Researcher: The target is a PilZ domain-containing protein: MLGYDDKRNFFRMMLNSPCELTVHDDESTRSIPAVCKDISATGMSFEVEEESVEIGTRVDVAIESTSSQIPSLNAKAKVVRCDSSTDSSCIIGVEISEMN

The starting binder is a nanobody: QVQLVESGGGLVQAGGSLRLSCAASGRTSSIKLMGWYRQAPGKQRELVAAIISEGILLYGDFVKGRFTISRGNAKNTVYLQMNSLSVEDTAVYYCAALLRVPALRLYIDLDEIDYWGQGTQVTVSS

Where do they meet?

Modeller: Mainly along the target strand from Arg8 to Met14, numbering each chain sequentially rather than by an antibody scheme. Binder Leu57 and Tyr59 in CDR2 and Leu106 in CDR3 form backbone hydrogen bonds with it, while hydrophobic side chains gather around target Phe11 and Met13. CDR3 also reaches the target loop containing Gln69, Ile70 and Pro71. All structures and binding effects here are computed, and would need confirming by experiment.

Researcher: Tell me if Gly55→Arg in the binder compromises binding.

Modeller: Yes, predicted binding is weaker, so the starting design remains the incumbent, our best so far. Gly55 in CDR2 only grazes target Met14. The mutant has no reliable pose, so its contacts can't explain the loss, though a long, charged side chain may fit poorly where glycine has none.

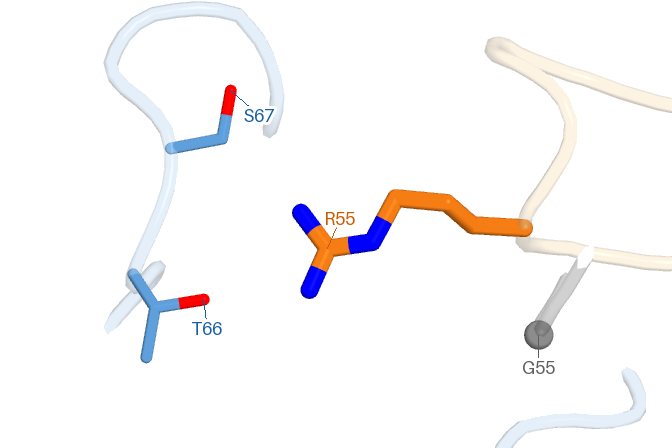
Gly55→Arg is overlaid on the earlier pose near target Thr66 and Ser67, with the old residue gray, the new side chain orange and target residues blue. Throughout, dashed lines are the polar contacts of just the one model drawn; the text goes by what most predictions agree on, which may be fewer bonds.

Researcher: Is the Tyr107→Arg mutant predicted to bind more strongly?

Modeller: No, it is predicted to bind far more weakly. Tyr107 in CDR3 lies against target Arg8 and Phe10, and with arginine the binder cannot be placed with confidence. Losing the aromatic ring plausibly removes a surface that suits both neighbours.

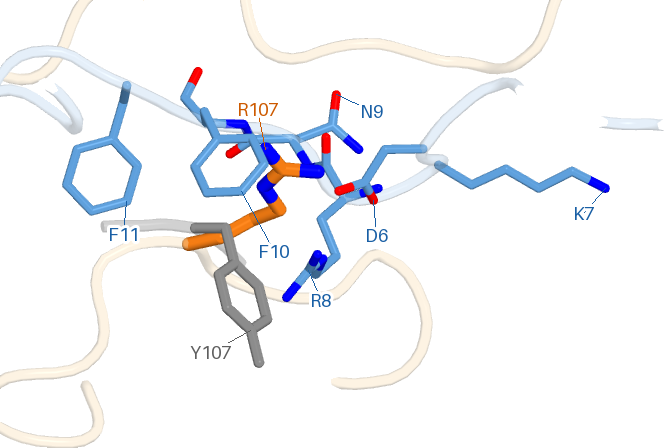
Tyr107→Arg is overlaid on the earlier pose beside target Asp6 through Phe11.

Researcher: Does Lys32→Tyr compromise binding relative to the incumbent?

Modeller: No, the predictions are about level, and lysine stays. Lys32 in CDR1 brushes target Gln69, whereas tyrosine rests against it. Binder Leu110 gains a backbone hydrogen bond with target Lys7, but binder Leu104 loses contact with target Met13 and Leu73, so the changes may cancel.

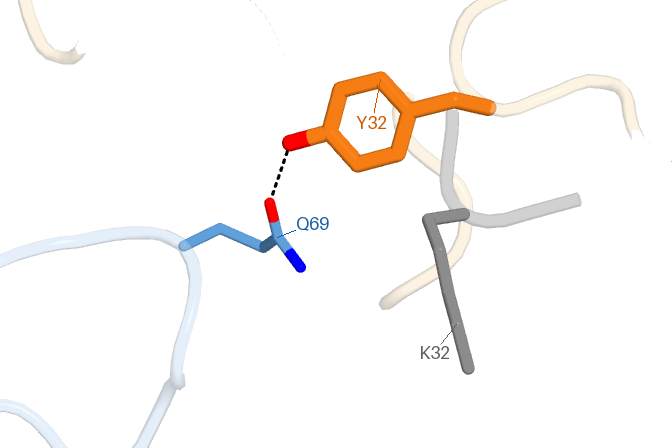
Lys32→Tyr is shown with target Gln69.

Researcher: What is the expected outcome of Lys32→Gln?

Modeller: Likely comparable to the incumbent, which stands. Glutamine also settles against target Gln69. Since neither replacement helps, closer contact from this position seems to be worth little.

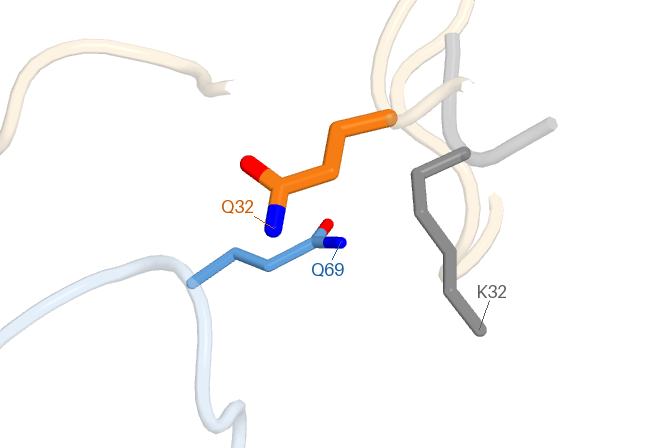
Lys32→Gln is shown with target Gln69.

Researcher: Should Leu110→Tyr go into affinity maturation?

Modeller: It's optional; predicted binding is about the same, and it isn't carried forward. Leu110 in CDR3 hardly reaches target Asn9. Tyrosine instead leans on target Lys7, as do binder Asp109 and Asp111, the latter forming a salt bridge. The contacts don't explain why these additions bring no benefit.

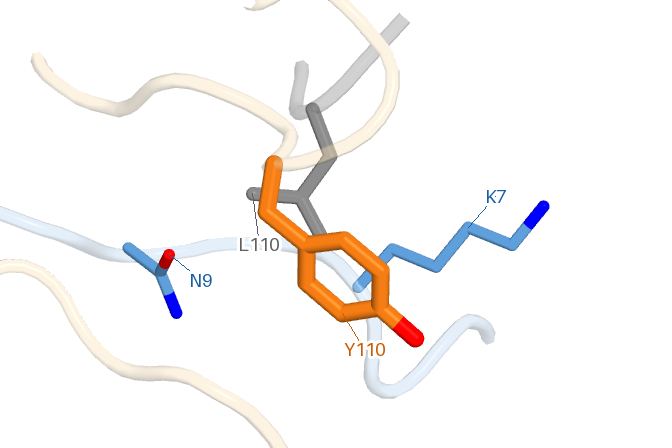
Leu110→Tyr is shown with target Lys7 and Asn9.

Researcher: Tell me whether Leu58→Trp compromises binding.

Modeller: Yes, modelled binding suffers. Leu58 in CDR2 sits against target Phe11 and Met13, a hydrophobic pair on one face of the strand. The mutant yields no trustworthy pose, but a reasonable inference is that tryptophan is too bulky for that space.

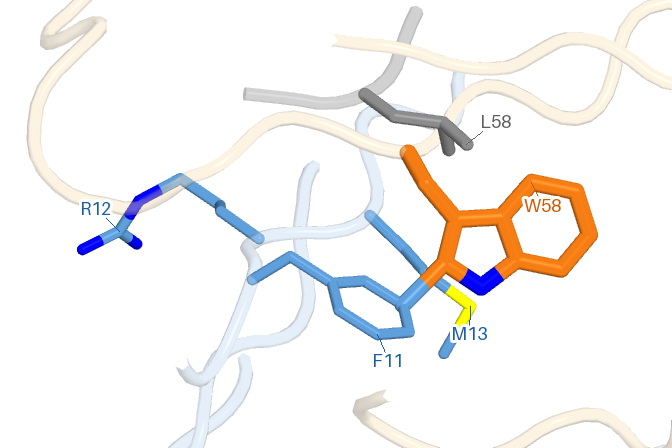
Leu58→Trp is shown with target Phe11, Arg12 and Met13.

Researcher: Is the Ile52→Thr mutant predicted to bind more strongly?

Modeller: Yes, the predicted gain is large, and it becomes the incumbent. Ile52 in CDR2 makes no lasting contact with the target, while threonine hydrogen-bonds to target Gln69. Binder Ser53 now bonds to that glutamine too, and binder Glu54 rests against it while bonding to target Ser68. Threonine keeps isoleucine's branching but is smaller and carries a hydroxyl, which probably lets this whole stretch engage the polar target loop.

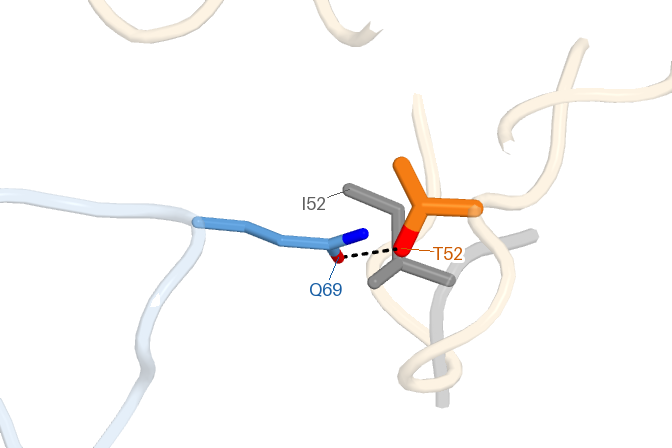
Ile52→Thr is shown with target Gln69.

Researcher: Does Ala103→Val compromise binding relative to the new incumbent?

Modeller: No, it roughly matches it in the predictions, and isn't adopted. Ala103 in CDR3 skims target Phe11, Met13 and Gln69. Valine makes firmer contact with Met13, but binder Leu104 loses that same residue and binder Pro102 loses target Phe11. It looks like an even trade.

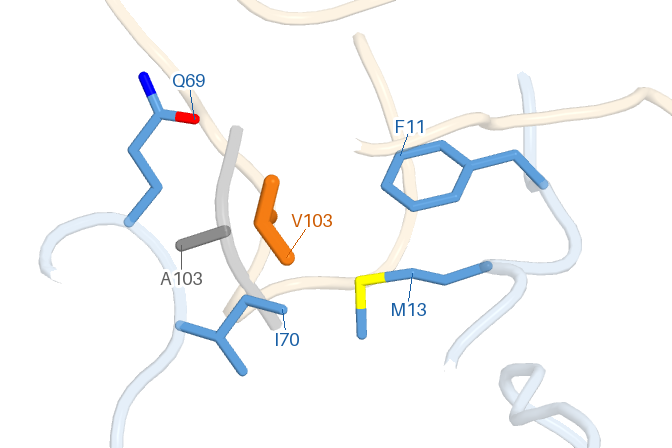
Ala103→Val is shown with target Phe11, Met13, Gln69 and Ile70.

Researcher: Give me the expected outcome of Ala103→Leu.

Modeller: Likely improved, so it joins Thr52 in the incumbent. Leucine spans target Phe11, Met13 and Ile70, bridging the strand and the loop. Binder Pro102 and Leu104 give up the same contacts as with valine, and binder Val101 eases off target Gln69. Leucine's longer reach into this hydrophobic patch seems to outweigh those losses.

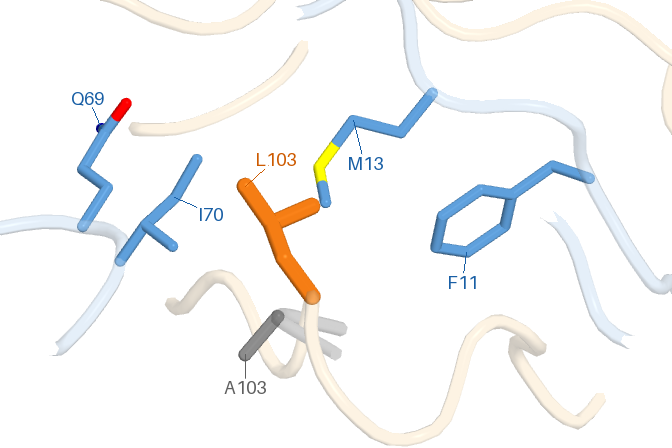
Ala103→Leu is shown with target Phe11, Met13, Gln69 and Ile70.

Researcher: Should Pro102→Asp go into affinity maturation?

Modeller: Yes; it boosts predicted binding and is carried forward. Neither residue at this CDR3 position touches the target consistently. Elsewhere, binder Asp109 and Leu110 gain contact with target Lys7, while binder Tyr37 loses target Asn9 and binder Leu103 loses target Ile70. The effect may be indirect, through loop shape or charge, but the contacts don't settle it.

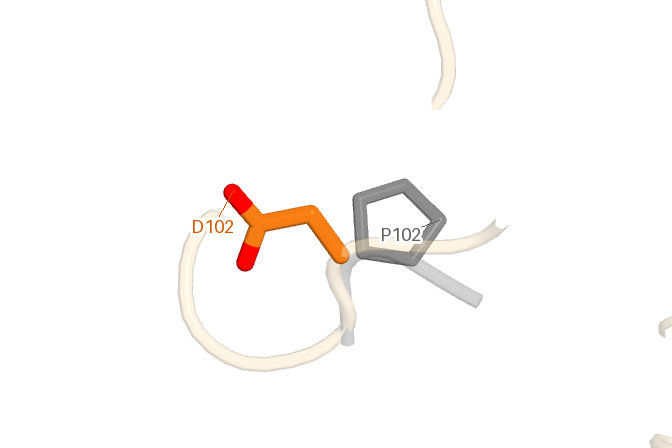
Pro102→Asp is shown with no target residue close enough to draw.

Researcher: Tell me if Leu103→Asp compromises binding.

Modeller: Yes, predicted binding falls sharply. In the incumbent, Leu103 lies against target Met13. Aspartate instead meets target Pro71 and forms backbone hydrogen bonds with target Ser68 and Gln69. Binder Leu104 shifts from target Pro71 to Met13 and Gln69, and binder Glu54 loses its bond to the target Ser68 backbone. The charge probably drives position 103 off the hydrophobic patch, at a cost the new bonds don't repay.

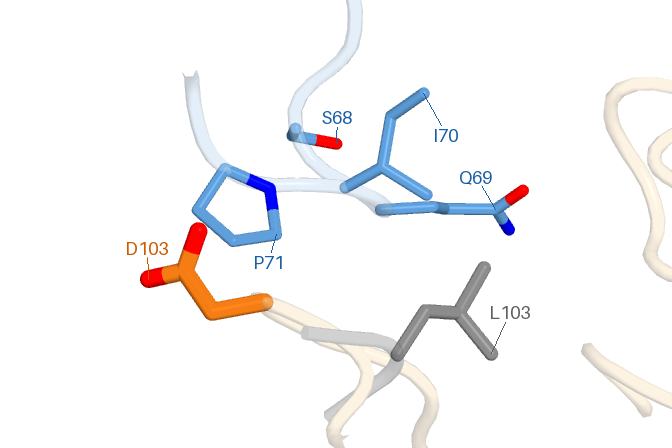
Leu103→Asp is shown with target Ser68 through Pro71, the old binder overlaid on the new pose.

Researcher: Is the Asp111→Lys mutant predicted to bind more strongly?

Modeller: No, its computed binding is weaker. Asp111 in CDR3 forms a salt bridge with target Lys7, whereas lysine finds no stable contact, consistent with attraction turning into repulsion. In the binder framework, Gln44 and Leu47 also lose hydrogen bonds to target Asp6 and Asn9 respectively, although Glu46 gains contact with target Arg8.

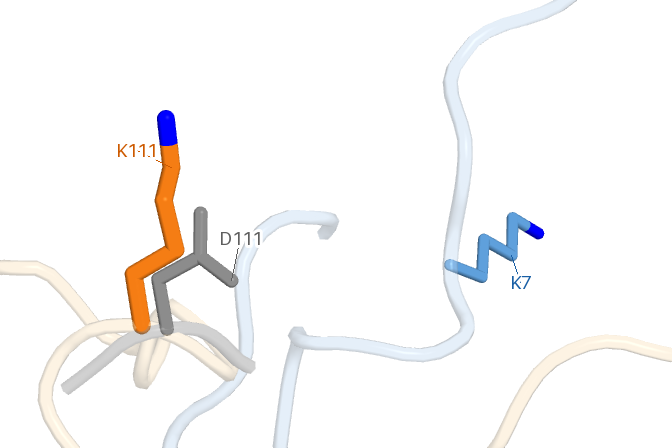
Asp111→Lys is shown with target Lys7.

Researcher: Does Tyr107→Glu compromise binding relative to the incumbent?

Modeller: Yes, severely, according to the prediction. Glutamate keeps tyrosine's contact with target Phe10 but loses Arg8, despite their opposite charges. The binder also loses hydrogen bonds to target Asp6 and Lys7, and extra packing by binder Val101 and Leu103 doesn't compensate. With both charges faring badly at 107, the aromatic ring is probably what matters.

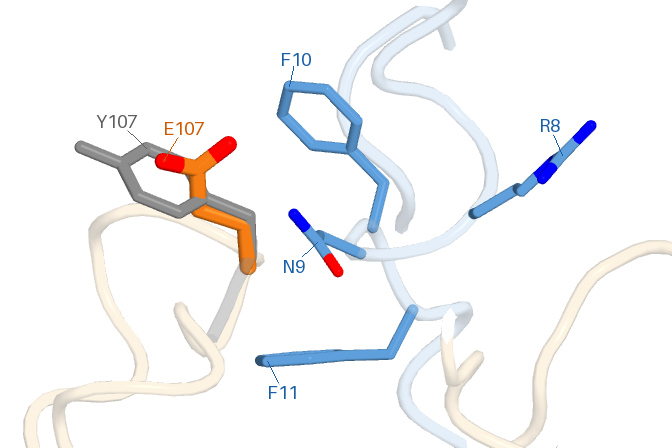
Tyr107→Glu is shown with target Arg8 through Phe11.

Researcher: Report the expected outcome of Leu58→Val.

Modeller: Likely impaired, so leucine stays. Valine still touches target Phe11 and Met13, and binder Leu106 gains contact with Phe11, so the contacts alone don't account for the drop. Valine may fill the space less snugly. Together with tryptophan, it suggests a preference for leucine's intermediate size.

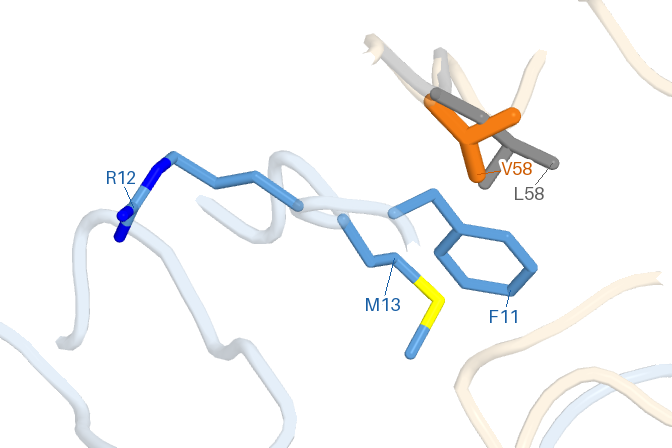
Leu58→Val is shown with target Phe11, Arg12 and Met13.

Researcher: Should Glu54→Phe go into affinity maturation?

Modeller: No; it is predicted to undermine binding badly. Glu54 in CDR2 hydrogen-bonds to target Ser67 and Ser68, including the latter's backbone, and lies against Ser68 and Gln69. Phenylalanine keeps only the Gln69 contact, and binder Ser53 loses its bond to that residue. The likely cause is that a nonpolar ring cannot stand in for the carboxylate in this network.

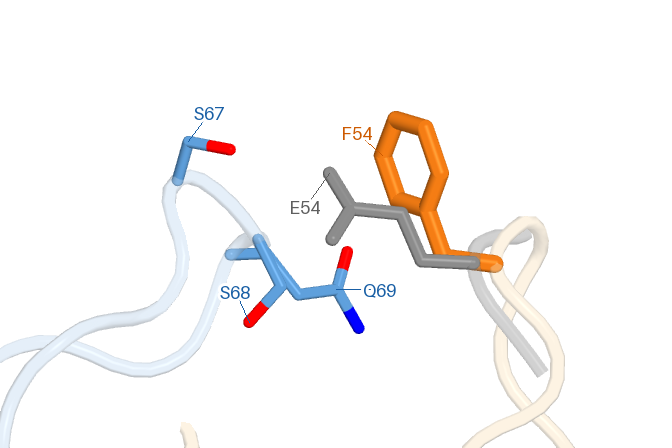
Glu54→Phe is shown with target Ser67, Ser68 and Gln69.

Researcher: Tell me whether Tyr59→Leu compromises binding.

Modeller: No, predicted binding is intact, though the incumbent keeps tyrosine. Both residues at this CDR2 position pair with the backbone of target Arg12 and touch target Met14, roles that apparently need no ring. Binder Asp61 loses its salt bridge with target Arg12 at no evident cost, while binder Leu104 gains contact with target Ile70.

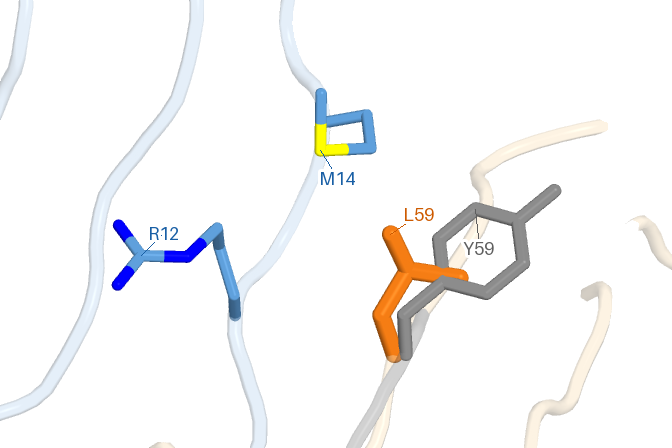
Tyr59→Leu is shown with target Arg12 and Met14.

Researcher: Is the Ile108→Leu mutant predicted to bind more strongly?

Modeller: No, the prediction is comparable, and isoleucine stays. Either isomer in this CDR3 position makes a backbone hydrogen bond with target Asn9 and rests on target Phe11. Binder Asp109 slips off target Lys7, but the exact branching at 108 seems unimportant.

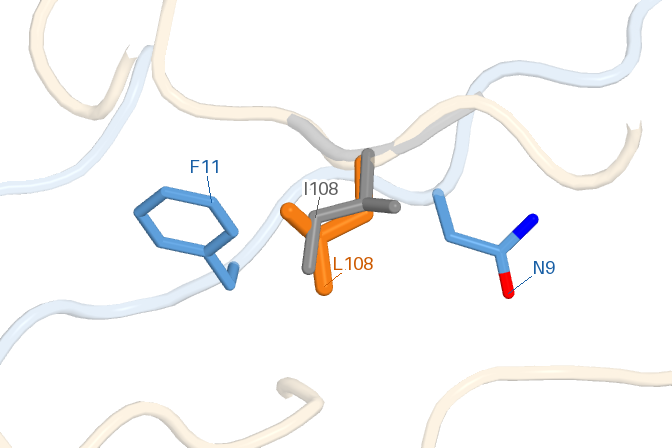
Ile108→Leu is shown with target Asn9 and Phe11.

Researcher: Does Glu54→Leu compromise binding relative to the incumbent?

Modeller: Yes, modelled binding is weaker. Leucine stays against target Gln69 but loses glutamate's hydrogen bonds to target Ser67 and Ser68. Binder Ser53 keeps its bond to Gln69 this time, which may be why leucine costs less than phenylalanine.

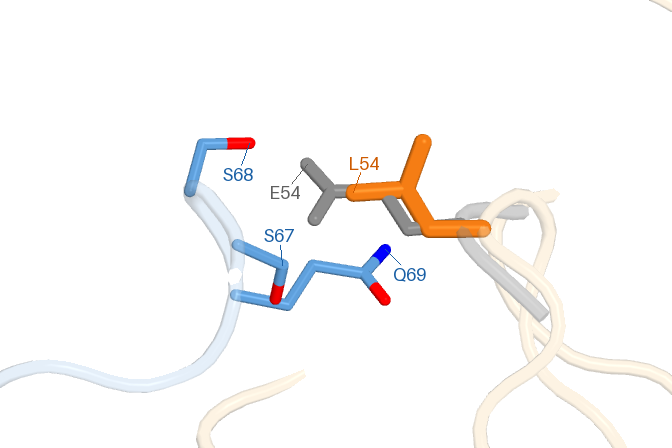
Glu54→Leu is shown with target Ser67, Ser68 and Gln69.

Researcher: What outcome is expected for Val101→Ser?

Modeller: Likely impaired relative to the incumbent. Both residues at this CDR3 position only graze target Gln69. Binder Glu54 gains a hydrogen bond from its backbone to that glutamine, and binder Asp109 loses contact with target Lys7. Those shifts offer no clear explanation; valine may help hold the loop's shape.

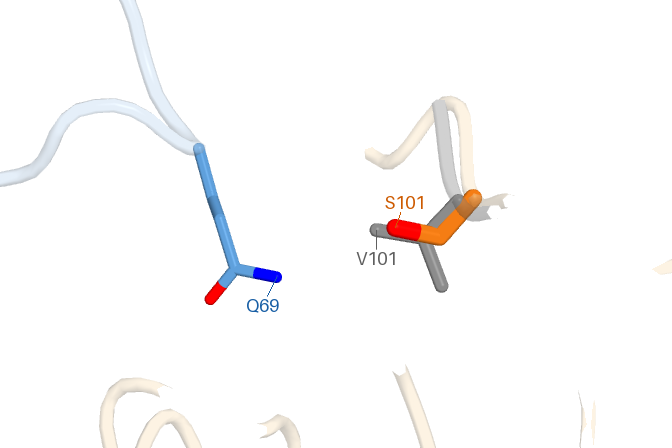
Val101→Ser is shown with target Gln69.

Researcher: Which design comes out best overall?

Modeller: The one carrying the substitutions Ile52→Thr, Pro102→Asp and Ala103→Leu. It is predicted to bind far better than the start, with a confidently modelled interface.

Its sequence is: QVQLVESGGGLVQAGGSLRLSCAASGRTSSIKLMGWYRQAPGKQRELVAAITSEGILLYGDFVKGRFTISRGNAKNTVYLQMNSLSVEDTAVYYCAALLRVDLLRLYIDLDEIDYWGQGTQVTVSS

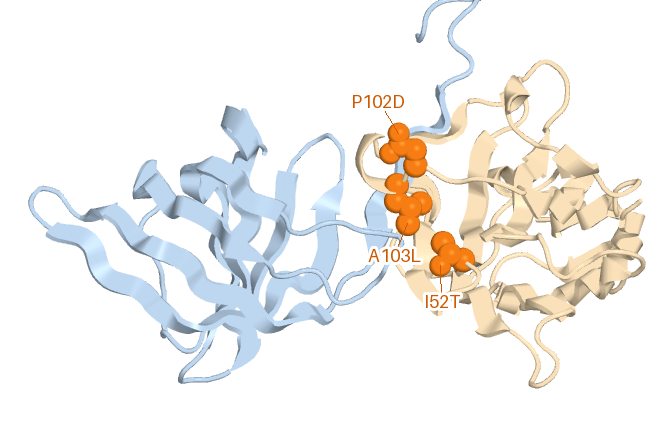
The final complex shows the target in pale blue and the binder in pale orange, with Ile52→Thr, Pro102→Asp and Ala103→Leu as orange spheres.

Researcher: What does this target want from a binder?

Modeller: The predictions favor backbone pairing along target Lys7 to Met14, supplied by binder positions 57, 59, 106, 108 and 110, with well-fitted hydrophobic side chains alongside. That means leucine at binder 58 and 103 for the patch around target Phe11 and Met13, and tyrosine at 107 against target Arg8 and Phe10.

On either side, they favor polar partners. Binder Thr52, Ser53 and Glu54 hydrogen-bond to the target loop from Ser67 to Gln69, and binder Asp111 pairs with target Lys7. Binder Val101 and Asp102 are also preferred despite little direct contact, while positions 32, 59, 108 and 110 tolerate the substitutions tried.

The predictions argue against a charge at 107, aspartate at 103, nonpolar residues at 54, lysine at 111, arginine at 55 and serine at 101. At 58, they disfavor both the bulkier tryptophan and the shorter valine.